Student: How can a nanobody grip a largely helical site where greasy side chains lie beside charged ones? The target is a bacterial SCP2 domain-containing protein.

Target: MKLSFLLFVLFLKLSRAARTHTAFKNYIGTVQLRILIKTADNRWGRVFIFDQGRVLSKSGADHPFDAALVWSDPNTAFKVMLAGTDEATFAAAAGGKVKVEGMAYYIQWFNDAVKLIM

Starting nanobody: QVQLVESGGGLVQAGGSLRLSCAASGSTSSINIMGWYRQAPGKERELVAAINLISGRTYYADSVKGRFTISRDNAKNTVYLQMNSLKPEDTAVYYCAAMIRGSIDIYWGQGTQVTVSS

Predicted starting complex, target first:
Amino acid sequence: MKLSFLLFVLFLKLSRAARTHTAFKNYIGTVQLRILIKTADNRWGRVFIFDQGRVLSKSGADHPFDAALVWSDPNTAFKVMLAGTDEATFAAAAGGKVKVEGMAYYIQWFNDAVKLIM
Amino acid sequence: QVQLVESGGGLVQAGGSLRLSCAASGSTSSINIMGWYRQAPGKERELVAAINLISGRTYYADSVKGRFTISRDNAKNTVYLQMNSLKPEDTAVYYCAAMIRGSIDIYWGQGTQVTVSS
Repeated sequence: MKLSFLLFVLFLKLSRAARTHTAFKNYIGTVQLRILIKTADNRWGRVFIFDQGRVLSKSGADHPFDAALVWSDPNTAFKVMLAGTDEATFAAAAGGKVKVEGMAYYIQWFNDAVKLIM
Repeated sequence: QVQLVESGGGLVQAGGSLRLSCAASGSTSSINIMGWYRQAPGKERELVAAINLISGRTYYADSVKGRFTISRDNAKNTVYLQMNSLKPEDTAVYYCAAMIRGSIDIYWGQGTQVTVSS
């Protein structure tokens, strides 16, 4: 519940930025990418779809992706993403609570995109 | 890629002090946070201390607050852990860890043994 709401709010912010935020629009350009954020048990997730200047999304973990950010559990994902600090991310990653599947570069790209609108 | 080399471990009596060092090499300009983890026999690896290399903000586990100090030498790409008032329960392998900006991949050192005798 909390994670799903946070991911939906993130989608709304990204989708709005794709229409209204000049730096974000220039950054995402015409990229075609699918970024999945999910829990390891596949119960929770959302795929973010960058499609030639548009940002779309679908709830759920069972979606094709170019890269996925995989959290050990939804409570950890919610707390770390809500904190939004390098310290929280470091503790989670070093503790084995989050990992990448697929191309890690695309996760770095996605994180940089999100930072533009924060 | 980043390589981390720990040094400064050893055997010390309770109440004593040690200083651990972690020298970073390779693509070090993108490292945004470094820290120390430890793992005692039969226990999970735990975060001991971390420093954000951009903001200078530090973090300490409750079990070491007031006794351990993390610091950095930017000129040498080195992070230190000053461990004072050591206790037998501080006995562990201490690992240096680093995270680069935008990534959640963690670079680990090989670890250095710290043994605190009664």

Tutor: It must cover the nonpolar surface while offering partners to the polar groups. All structures and binding effects here come from computation, not experiment. Numbering is sequential along each chain; swaps are in the binder, and their contact partners are in the target.

Student: Binder I33 in CDR1 rests on target E87 and F90, and G35 grazes F90. What does I33F/G35D do?

Tutor: It ranks far lower than the start, with no reliable pose. Added bulk or a charge beside the target's F90 ring could be responsible.

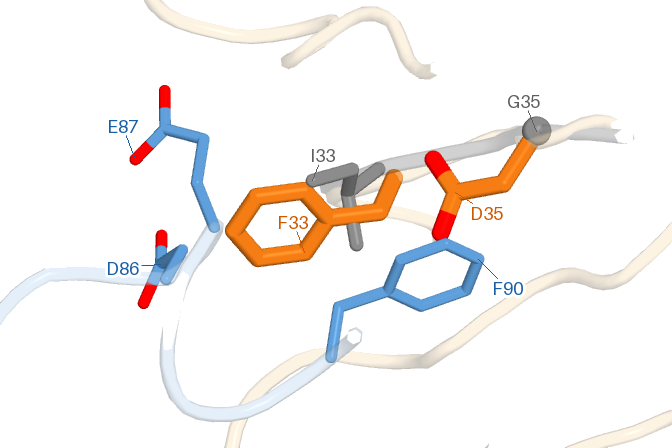
I33F/G35D overlaid on the earlier pose near target D86, E87 and F90, with old side chains gray, new ones orange and target residues blue. The close-ups each come from a single predicted structure, whose polar contacts are dashed; the text goes by what most predictions agree on, which may be fewer bonds.

Student: And I33Y/G35Q, at the same positions?

Tutor: This is also a much poorer predicted binder, without a dependable pose. Glutamine is neutral, so crowding may explain both variants better than charge does.

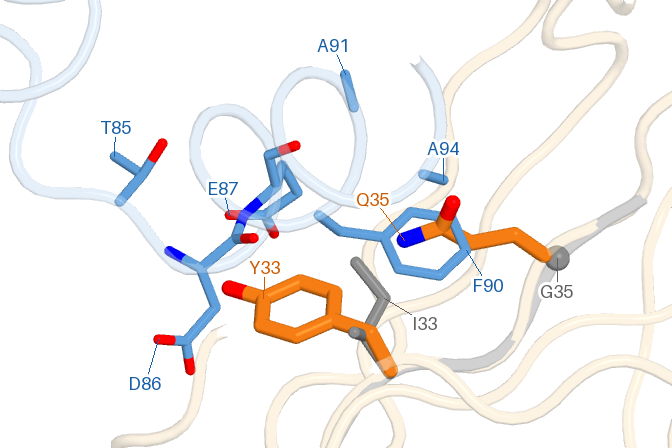
I33Y/G35Q overlaid on the earlier pose near target D86, E87 and F90.

Student: R57 in CDR2 forms a salt bridge with target E87, and I106 in CDR3 lies against F90, A93 and A94. What about R57I/I106F?

Tutor: It is expected to reduce affinity sharply, and its placement is uncertain. Isoleucine cannot form that bridge, and phenylalanine may be too large; either could matter.

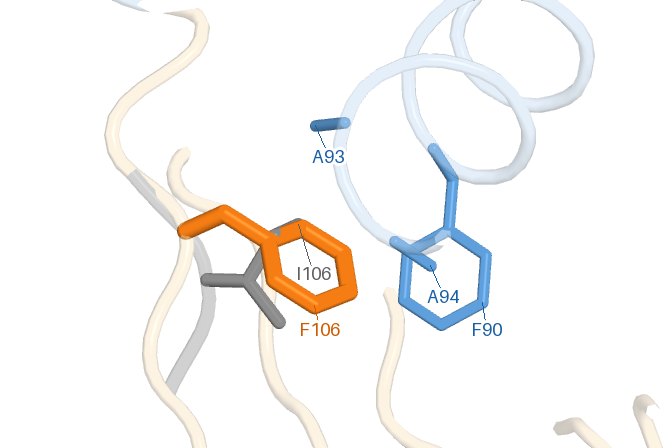
I106F beside target F90, A93 and A94.

Student: I104, also in CDR3, touches target L69, V98, K99 and V100. What happens with I104V/I106V?

Tutor: It ranks higher and becomes the running best. Binder V104 keeps those contacts except V100, while V106 keeps F90, A93 and A94. Valine is hydrophobic and branched like isoleucine but a carbon shorter, so the loop may settle more easily. Neither swap alone can be credited.

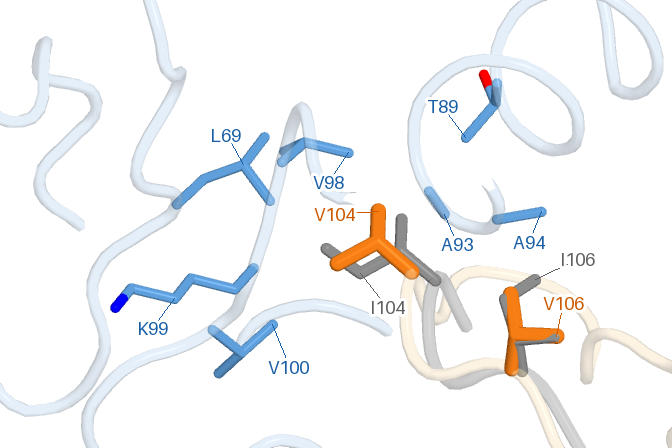
I104V/I106V among target L69, A93, A94, V98, K99 and V100.

Student: G102 in CDR3 makes a backbone hydrogen bond to target N111. How does G102S fare?

Tutor: It is predicted to stabilize the complex and is carried forward. Serine keeps that bond, lies against Q108 and adds hydrogen bonds to D112 and K115. A small hydroxyl that can both donate and accept probably suits this charged patch.

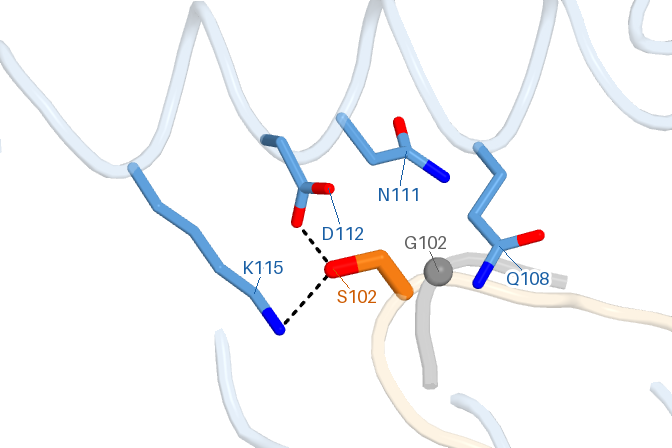
G102S beside target Q108, N111, D112 and K115.

Student: G35 skims target F90, while Y59 in CDR2 has no lasting contact. What about G35D/Y59F?

Tutor: It ranks far below the running best, with no trustworthy pose. Aspartate near the nonpolar ring is the likelier cause, though Y59F is not excluded.

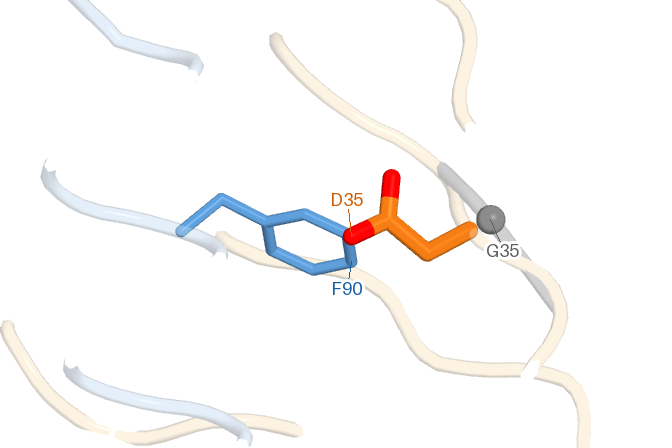
G35D overlaid on the earlier pose beside target F90.

Student: What does I33F/S102G/V104L do to those contacts at target F90, the charged patch and the strand around V98?

Tutor: It is predicted to be very damaging. Binder F33 touches D86, E87 and F90, G102 loses serine's hydrogen bonds, and L104 trades L69 and K99 for T89 and V100. Binder N32, N52 and R101 also lose or switch hydrogen bonds, suggesting a shifted interface.

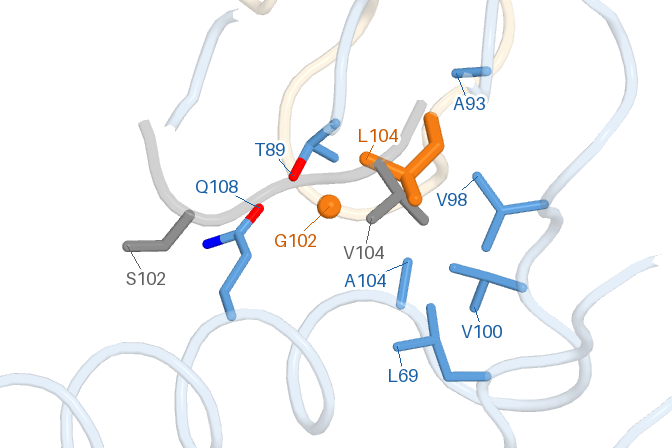
V104L and S102G near target L69, T89, V98, V100 and Q108.

Student: In CDR1, N32 hydrogen-bonds to target D86 and M34 brushes F90; in CDR3, M99 sits on T89 and F90. And N32S/M34V/M99L?

Tutor: That is a better predicted binder and the new running best. S32 only grazes D86 and V34 has no steady partner, but L99 covers D86, T89 and F90, and I33 now reaches D86. Closer packing may outweigh the lost hydrogen bond, though the swaps cannot be separated.

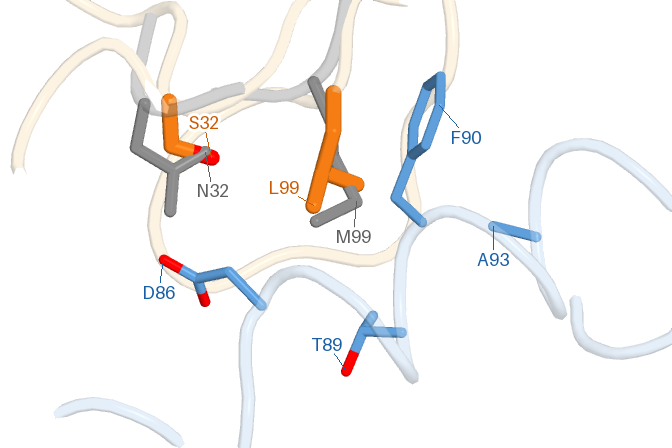
M99L and N32S beside target D86, T89, F90 and A93.

Student: S102 bonds to target N111, D112 and K115. What of S102Y?

Tutor: It is expected to reduce affinity greatly. Tyrosine merely rests on K115, and neighboring binder R101 loses its backbone bond to Q108 and salt bridge to D112. The ring probably pushes the loop away, so a hydroxyl seems useful only on a short side chain.

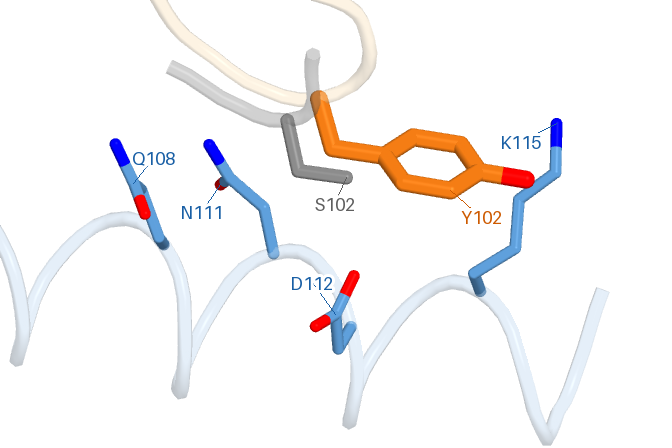
S102Y beside target Q108, N111, D112 and K115.

Student: D105 in CDR3 grazes target A104, and V106 covers F90, A93 and A94. How about D105E/V106A?

Tutor: This variant ranks much lower. E105 still just grazes A104, while A106 retains only a light touch on A94. Alanine is probably too small to cover this hydrophobic patch.

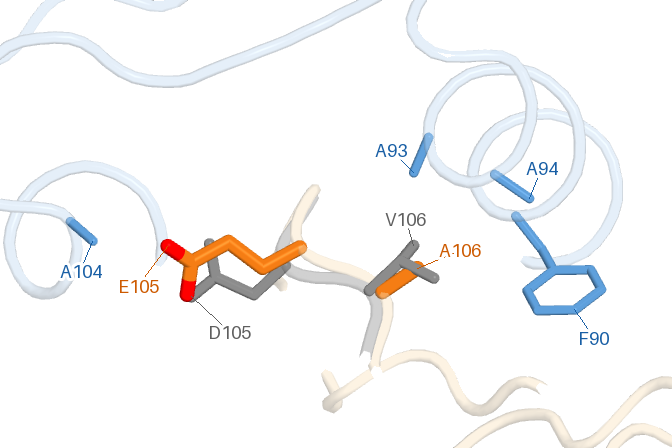
V106A and D105E near target F90, A93, A94 and A104.

Student: I33 contacts target D86, E87 and F90, and A98 in CDR3 brushes F90. What does I33Y/A98V give?

Tutor: A poorer predicted binder. Both positions keep their partners, but binder N52 loses its hydrogen bond to E87, perhaps displaced by the tyrosine.

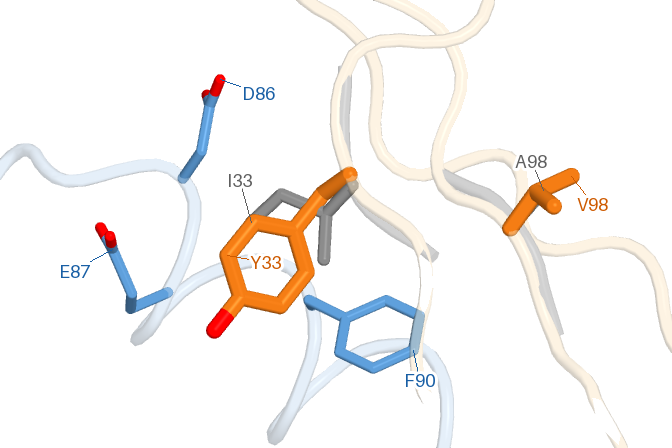
I33Y/A98V beside target D86, E87 and F90.

Student: A97 in CDR3 and V106 both lean on target F90. And A97I/V106F?

Tutor: It is predicted to destabilize the complex severely, and no convincing pose emerges. Both swaps add bulk around the same ring, where space is probably limited.

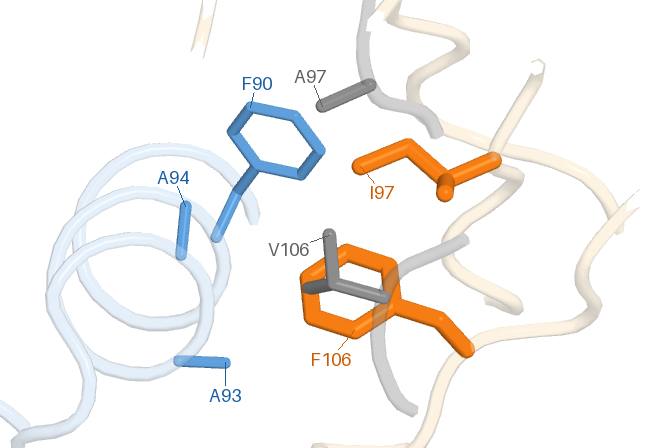
V106F and A97I near target F90, A93 and A94.

Student: N52 in CDR2 hydrogen-bonds to target E87. What about N52Y alone?

Tutor: It ranks far lower. Tyrosine lies against E87 without the bond, suggesting that this carboxylate favors a compact donor.

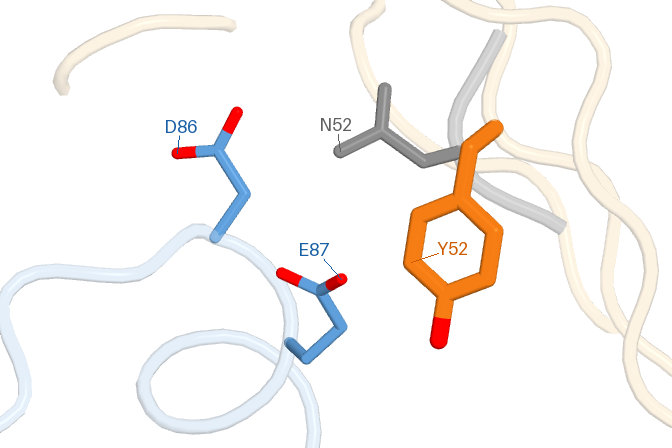
N52Y beside target D86 and E87.

Student: L99 and V106 flank target F90, and S102 meets the charged patch. What happens when L99M/S102G/V106I restores their starting residues?

Tutor: The result is a much poorer predicted binder. M99 lacks the D86 contact, G102 keeps only the backbone bond to N111, and I106 has valine's partners. Serine's lost bonds probably contribute, given the earlier G102S result.

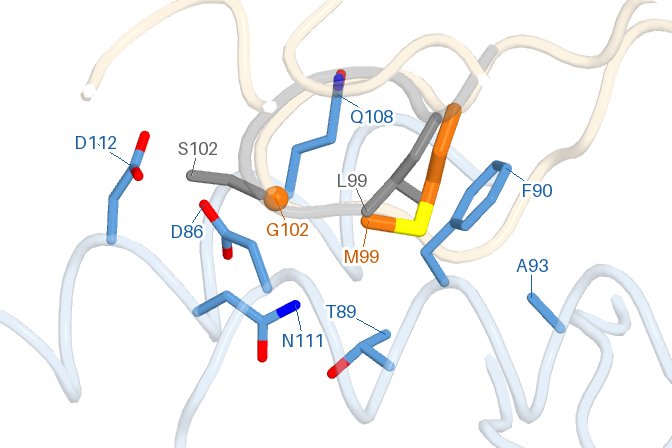
S102G and L99M near target D86, T89, F90, N111 and D112.

Student: I33 and L99 touch target D86 and F90, while R101 holds Q108 and D112. How does I33V/L99R/R101S do?

Tutor: It is predicted to be highly damaging. Binder R99 gains a salt bridge to D86 and R57 regains one to E87, but V33 loses E87, S101 only brushes K115, and S102 loses its K115 bond. The new bridges apparently cannot make up for those losses.

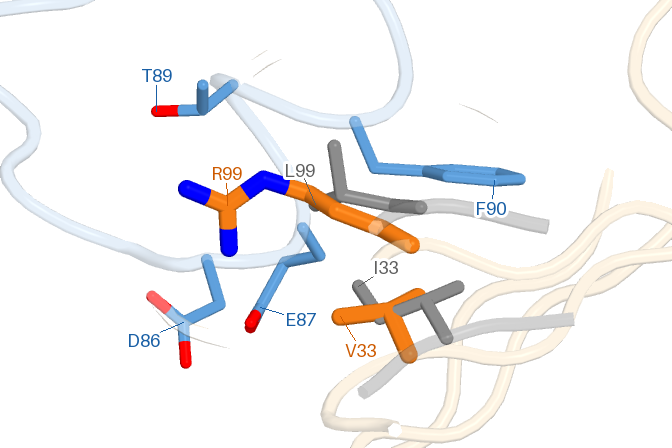
L99R and I33V beside target D86, E87, T89 and F90.

Student: S32 grazes target D86, V34 has no steady partner, and S103 in CDR3 rests on Q108. What about S32F/V34I/S103D?

Tutor: It ranks far lower. F32 and I34 make only glancing contacts, and D103 has no steady one. Binder N52 loses its E87 bond while framework L47 meets E87 and F90, which suggests a shifted pose without showing which swap causes it.

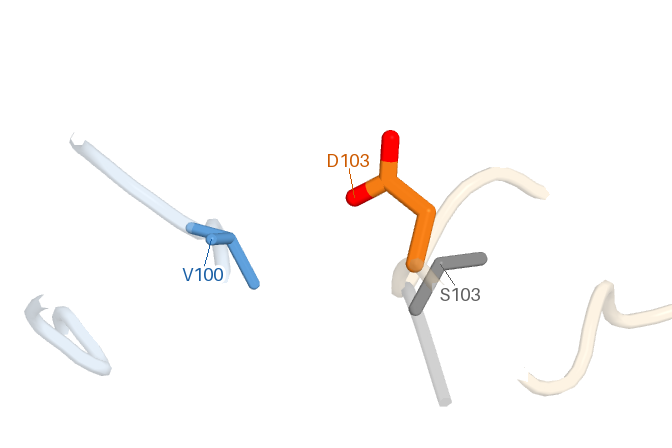
S103D near target V100, with the old binder overlaid on the new pose.

Student: Which design is best overall?

Tutor: The one carrying N32S/M34V/M99L/G102S/I104V/I106V, a far better predicted binder than the start, with a confidently modelled interface.

Final nanobody: QVQLVESGGGLVQAGGSLRLSCAASGSTSSISIVGWYRQAPGKERELVAAINLISGRTYYADSVKGRFTISRDNAKNTVYLQMNSLKPEDTAVYYCAALIRSSVDVYWGQGTQVTVSS

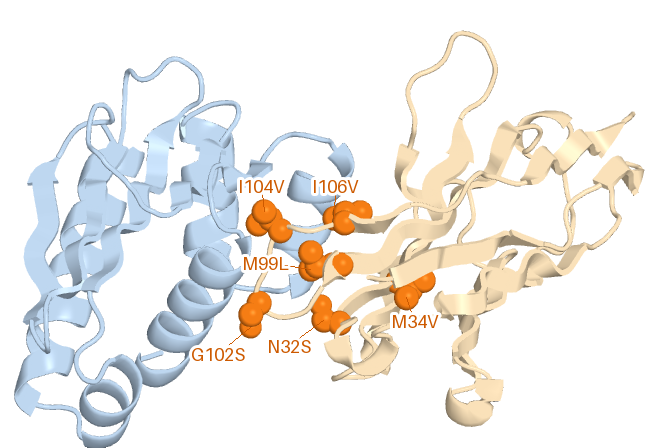
The final complex, with the target pale blue, the binder pale orange and side chains changed from the start as orange spheres.

Student: So what does this target want from a binder?

Tutor: The predictions favor small to medium nonpolar side chains around target F90: binder I33, A97, L99 and V106, backed by framework Y37 and W108 at target A94. Binder V104 covers the target's strand residues. The polar edges favor a compact donor, N52, at target E87, and R101 with small polar S102 and S103 along target Q108, N111, D112 and K115.

They disfavor tyrosine at binder positions 52 and 102. With less certainty, because those swaps came in combinations, they also argue against rings at 33 or 106, alanine at 106, and replacing G35 or R101.